Client: The target is dihydroneopterin aldolase from Nitratifractor.

Target sequence: MKIEIREFRLEAIIGILPEERHTPQALIVDLEAEYSYAAQGFLDYAQLCELIRHILLEGKFSLLEEALLVLKERIFENYPHIDYLFLRLSKPDILSDCRVAVSESWSSVTSAHSEGSEI

Starting minibinder: SYGNISLAELDIAIRTARARVRRGSMSEETAEILRELVAESLESKRASGSLSEEEEEEADALEEMMEEVYEEWLASQ

Co-folded model of the target and the binder:
Amino acid sequence: MKIEIREFRLEAIIGILPEERHTPQALIVDLEAEYSYAAQGFLDYAQLCELIRHILLEGKFSLLEEALLVLKERIFENYPHIDYLFLRLSKPDILSDCRVAVSESWSSVTSAHSEGSEI
Amino acid sequence: SYGNISLAELDIAIRTARARVRRGSMSEETAEILRELVAESLESKRASGSLSEEEEEEADALEEMMEEVYEEWLASQ
């Protein structure tokens, strides 16, 4: 089963520039997750969005990569049945003609299934 | 601290500053802090010997973009 969150917009403190430490700016979250439906049923999109919002608003991160790692950790903690996660954080207001972003993906299925199958 | 900022994060910071320069909202403090931060971060990465050939090219491009942004800011003063 796959879920997507696309264009989740919020205002947060993010960035390393002095001006960025005190003034919220637009941040866009894109997420793709794959999970076992049989283990947990459907994921609650609203609950996942609220978790993401809470982390980014509370965290006041300097680095997008730092924010990505904290989001990844907290999402896997709250949704242990997720076996693939993709996250992208974008600053939409930097350029008029493009969007600058950091993204990463994580998978847990290959390692866990390989070890379990070979015993 | 300047030690662990990735090339991607430096790219984002330089592009953020460029947008602020073009909108007339870049401060002298930010211009000086960012220029020093980019220089120190790239010097540290090169000294560690951890950069690939592709990353060395990216670092060179970031230095060039930072200087262009700083010069554009100076011209706007």

Consultant: All structures and binding effects here are a model's predictions, not laboratory measurements.

Client: What does E9Y+I12F+T16I do to the binder?

Consultant: Predicted affinity decreases sharply. In the parent sequence, meaning the best design so far, these residues lie on helix 1. Binder E9 hydrogen-bonds to the backbone of target L64 and E65, I12 rests against target L64, K91 and V100, and T16 meets target L17 and I94. The variant cannot be placed reliably. Lost hydrogen bonds and crowding by the rings are both plausible causes.

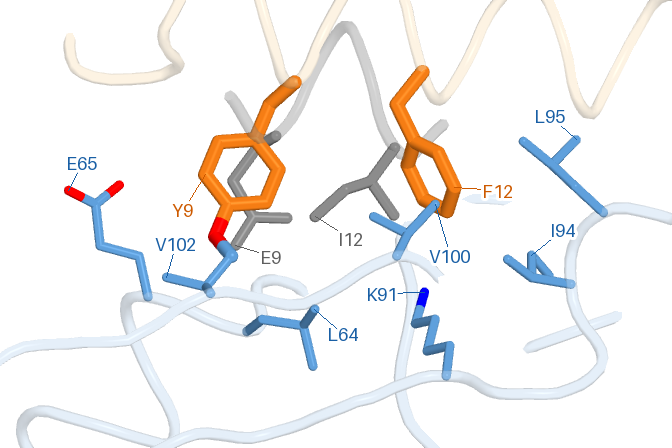
E9Y+I12F near target L64, E65, K91 and V100, with old side chains gray, new ones orange and target residues blue. Dashes in these pictures mark polar contacts in a single prediction; a bond that most other predictions lack is treated as absent in the text.

Client: How does E9P+R23L fare?

Consultant: It is computed to be strongly unfavorable. Proline cannot supply the side-chain hydrogen bonds of binder E9 and may distort helix 1. Binder R23 only grazes target D93, so position 9 is the likelier cause, though the variant has no dependable pose to inspect.

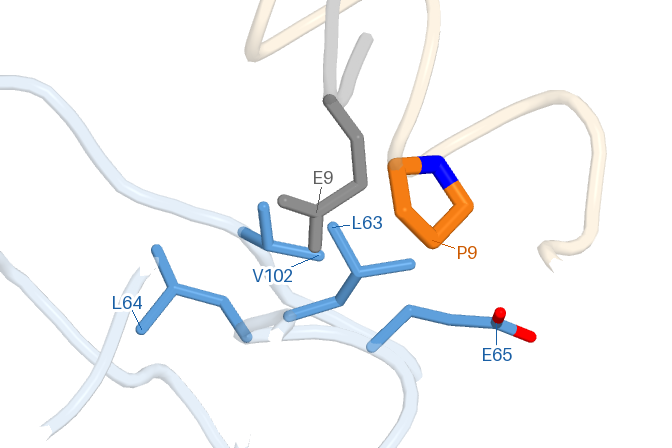
E9P beside target L63, L64, E65 and V102.

Client: And S6N+R15M+E29D?

Consultant: Computed binding goes far down. Binder loop residue S6 hydrogen-bonds to target E65, R15 skims target I94 and V100, and E29 on helix 2 lies against target P18. The variant finds no settled position. Even modest changes in reach might spoil such contacts, but the substitutions cannot be judged separately.

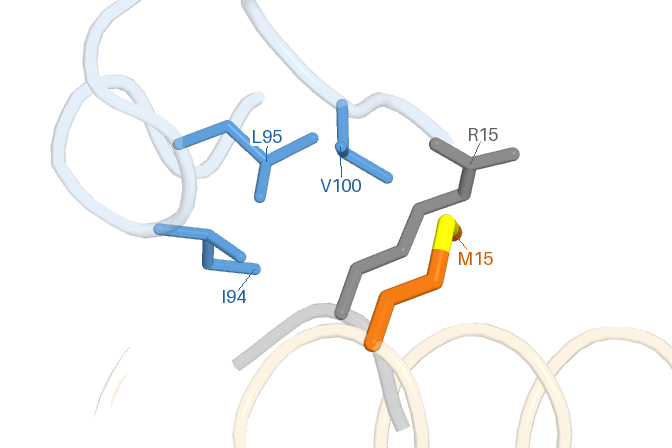
R15M beside target I94, L95 and V100.

Client: What about E9M+M26Q+L37N?

Consultant: It is inferior by the score. Methionine keeps a long side chain at binder position 9 but lacks the carboxylate, while asparagine puts a polar group where binder L37 covers target I16. Binder loop residue M26 hardly reaches target E19. The new arrangement is uncertain, so I can only suspect positions 9 and 37.

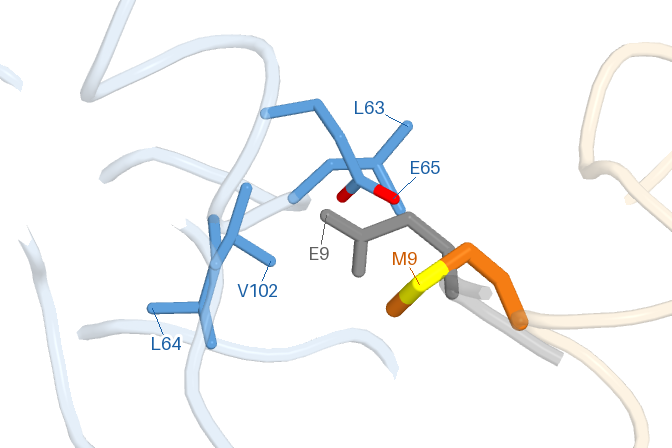
E9M near target L63, L64, E65 and V102.

Client: What comes of E9R+R15Y+R18H?

Consultant: It is much less likely to bind, by the model. Binder E9 sits near the like-charged target E65, so arginine might seem attractive. However, arginine cannot accept hydrogen bonds from backbone NH groups as glutamate can, which may matter more. Binder R15 is peripheral and R18 has no lasting contact, but without a credible pose neither can be excluded.

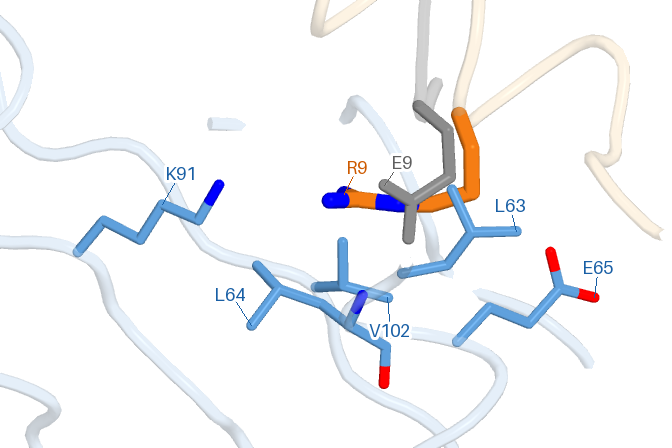
E9R among target L63, L64, E65 and K91.

Client: How does I12L+R18Q compare?

Consultant: Predicted affinity decreases. Binder L12 keeps isoleucine's contacts with target L64, K91 and V100 and adds I94, while binder position 18 has no steady partner either way. The contacts do not explain the loss.

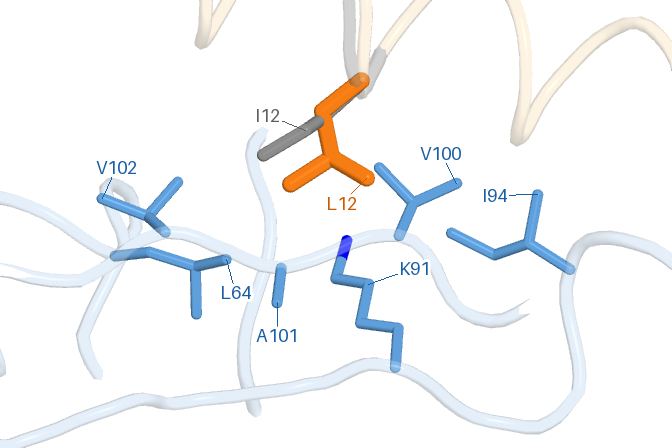
I12L among target L64, K91, I94 and V100.

Client: And I12Q+L37Y?

Consultant: It is far inferior by the score. Glutamine brings a polar amide to the greasy patch around target L64 and V100, and tyrosine brings a bulky ring where binder L37 meets target I16. Either could explain why no convincing complex emerges.

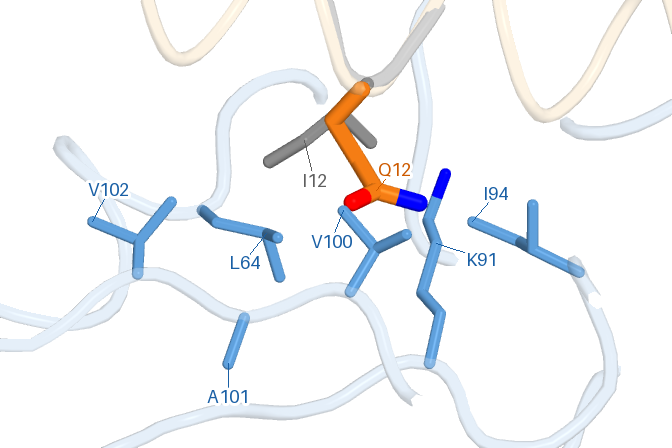
I12Q laid onto the parent sequence's pose, near target L64, K91 and V100.

Client: What happens with E9V+R20A?

Consultant: Computed binding goes down steeply. Valine cannot make the side-chain hydrogen bonds of binder E9, and alanine removes most of the binder R20 side chain that leans on target E19. The placement becomes unreliable. Every replacement of E9 so far accompanies a loss, though always alongside other substitutions.

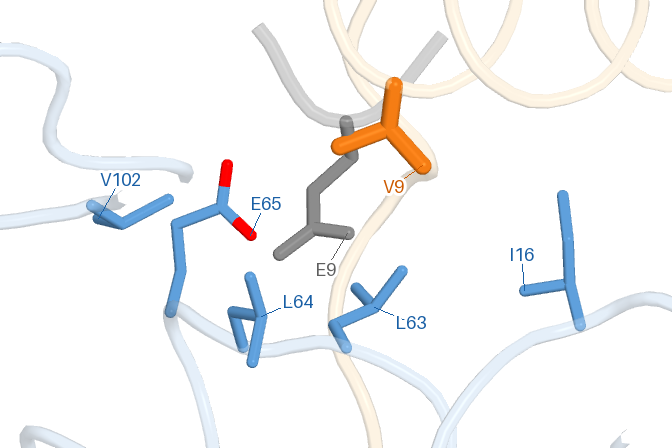
E9V near target I16, L63, L64 and E65.

Client: What does G3A+A19S give?

Consultant: Predicted affinity increases, and this becomes the parent sequence. On helix 1, binder A19 touches target I94, whereas S19 lies against target L95 and hydrogen-bonds to its backbone. A small hydroxyl plausibly suits this loop's available backbone. Binder position 3 has no stable contact before or after, but may contribute indirectly.

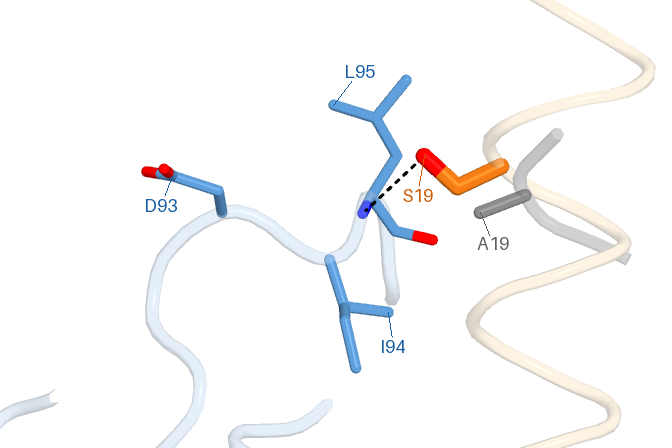
A19S beside target D93, I94 and L95.

Client: From there, what about A17M+R20E+L37K?

Consultant: It is computed to be highly unfavorable. R20E places a negative charge where arginine meets target E19, suggesting repulsion. Binder A17 and L37 lightly touch target L17 and I16, respectively, so added bulk or charge near those nonpolar residues could also hurt. The variant has no trustworthy pose to settle this.

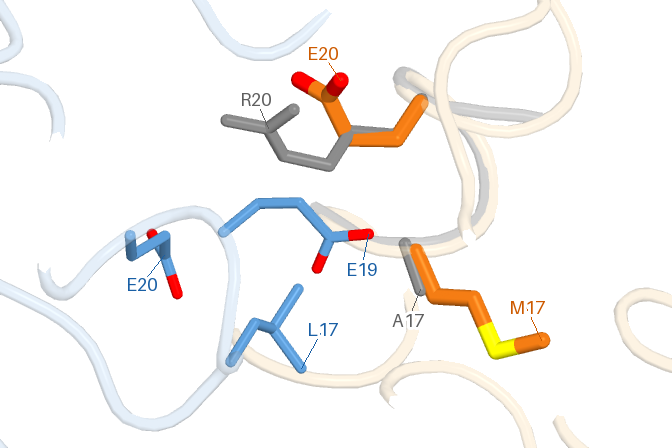
A17M+R20E laid onto the parent sequence's pose, near target L17, E19 and E20.

Client: How about A8N+I12N+T16M?

Consultant: Predicted affinity decreases greatly. Binder A8 only brushes target E65, but I12 nestles against target L64 and V100, and T16 touches target L17 and hydrogen-bonds to target K91. The variant's position is unresolved. A polar residue again seems ill suited to position 12, and methionine discards the hydroxyl at 16.

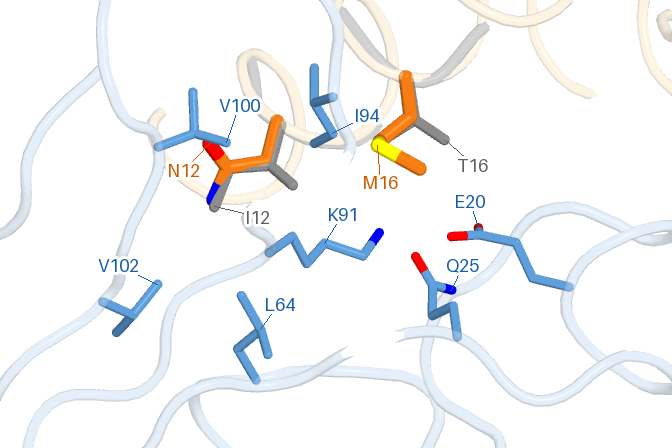
I12N+T16M laid onto the parent sequence's pose, near target L64, K91, I94 and V100.

Client: And A13L+R20F+T30S?

Consultant: Computed binding goes up, and all three join the parent sequence. Binder L13 keeps alanine's contact with target I16 and also reaches L63. Binder F20 spreads across target L17, E19 and E20, where arginine meets only E19. On helix 2, S30 keeps the hydrogen bond to target E19 and the contact with L17, but gives up P18.

Elsewhere, binder Y2 and I12 gain target L63 and A101, respectively, and the binder S6 backbone bonds to target E65, while binder T16 and L34 lose target L17. Broader nonpolar coverage may explain the gain, though no substitution is isolated.

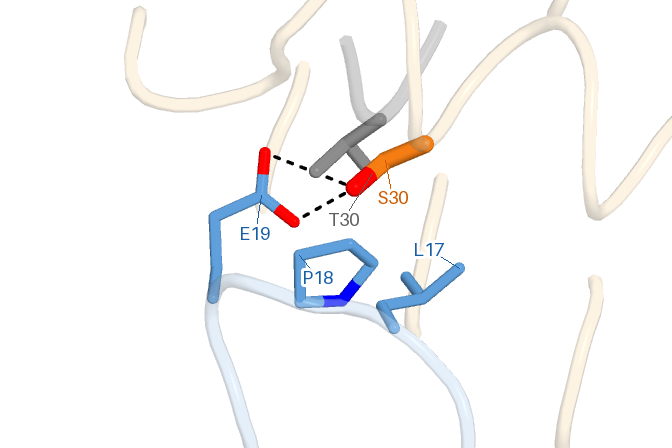
T30S beside target L17, P18 and E19.

Client: What does the round with A17L+F20M+E29Q show?

Consultant: It is less likely to bind, by the model. Binder M20 retains phenylalanine's partners, Q29 still meets target P18, and binder position 17 still only grazes target L17. Binder M26 does lose its contact with target L17. A flat ring may cover this surface better than flexible methionine, but such similar contacts leave the cause open.

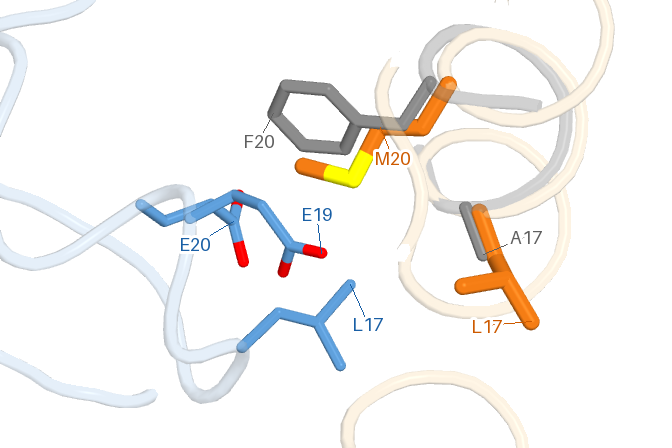
A17L+F20M near target L17, E19 and E20.

Client: How does R15A+V21L+S25T fare?

Consultant: It is superior by the score and becomes the parent sequence. Binder R15 skims target I94, L95 and V100, while A15 skims only I94. Binder position 21 stays off the interface, and loop position 25 stays marginal to target E19.

Binder L13 and T16 gain target L17 as binder M26 loses it, and binder Y2 and L13 lose target L63. Alanine and leucine both favor helices, so a steadier or slightly reseated helix 1 is a possible reason.

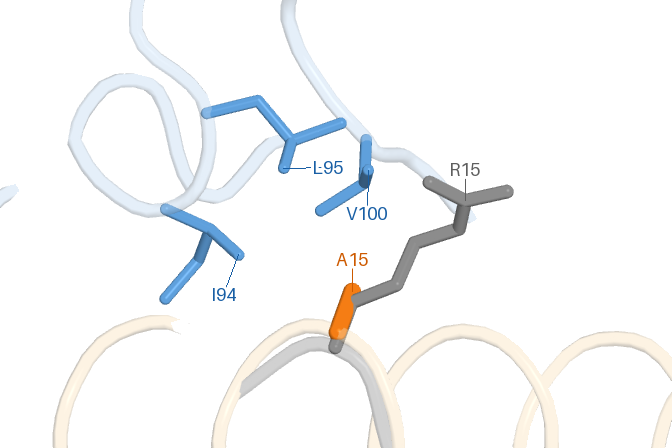
R15A beside target I94, L95 and V100.

Client: What about L13V+F20R+S30Y?

Consultant: Computed binding goes down markedly. Valine shortens binder L13, which spans target I16 and L17. Arginine replaces the ring lying over target L17, E19 and E20, and tyrosine is probably too large to reproduce the hydrogen bond from binder S30 to target E19. With no reliable pose, any of these could be responsible.

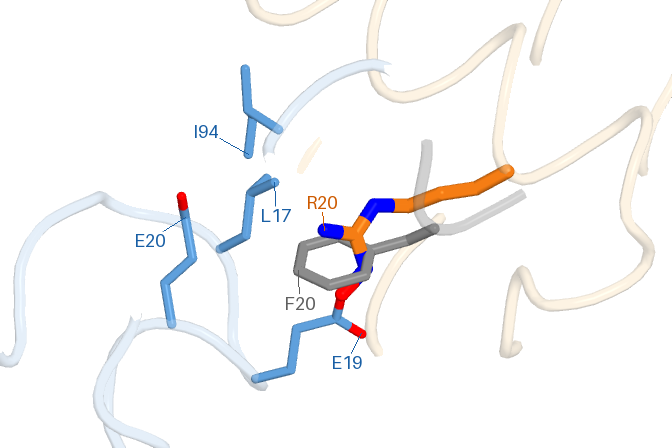
F20R near target L17, E19, E20 and I94.

Client: And M26L+L37V+M66K?

Consultant: Predicted affinity is about unchanged, so the parent sequence stays. Binder V37 loses leucine's contact with target I16, while binder S30 gains target L17. Binder position 26 still hardly reaches target E19, and 66, on helix 3, remains off the interface. The L37 contact therefore looks dispensable here, unless the other changes compensate.

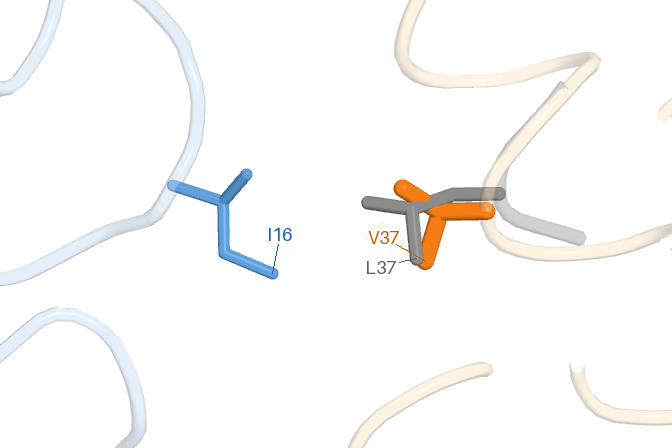
L37V beside target I16.

Client: Which design is best overall?

Consultant: The one from round 14, carrying G3A+A13L+R15A+A19S+R20F+V21L+S25T+T30S. It is far superior to the start by the score, and its interface is predicted with confidence.

Its sequence: SYANISLAELDILIATARSFLRRGTMSEESAEILRELVAESLESKRASGSLSEEEEEEADALEEMMEEVYEEWLASQ

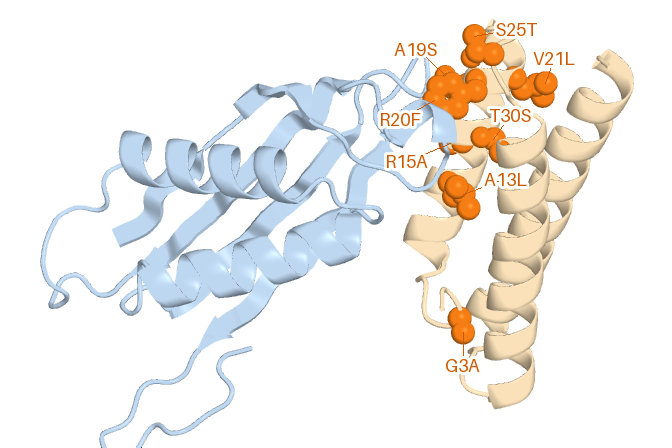
The whole final complex, with the target pale blue, the binder pale orange and side chains that differ from the start as orange spheres.

Client: What does this target want from a binder?

Consultant: The predictions favor a helix that combines backbone hydrogen bonds with fitted nonpolar side chains. At one end, binder E9 bonds to the backbone of target L64 and E65, supported by binder S6 at target E65, while binder I12 fits against target L64, V100 and A101. Further along, they favor leucine at binder 13 over target I16 and L17, threonine at 16, and an aromatic ring at 20 across target L17, E19 and E20.

Small hydroxyl residues suit the edges, with binder S19 bonding to the target backbone, at I94 in the final model, and binder S27 and S30 to target E19. Binder E29 and I33 cover target P18.

The predictions argue against replacing binder E9, making position 12 polar or reshaping it, charging position 20, or putting a bulky ring at 30. Since every round combines substitutions, these preferences remain inferences.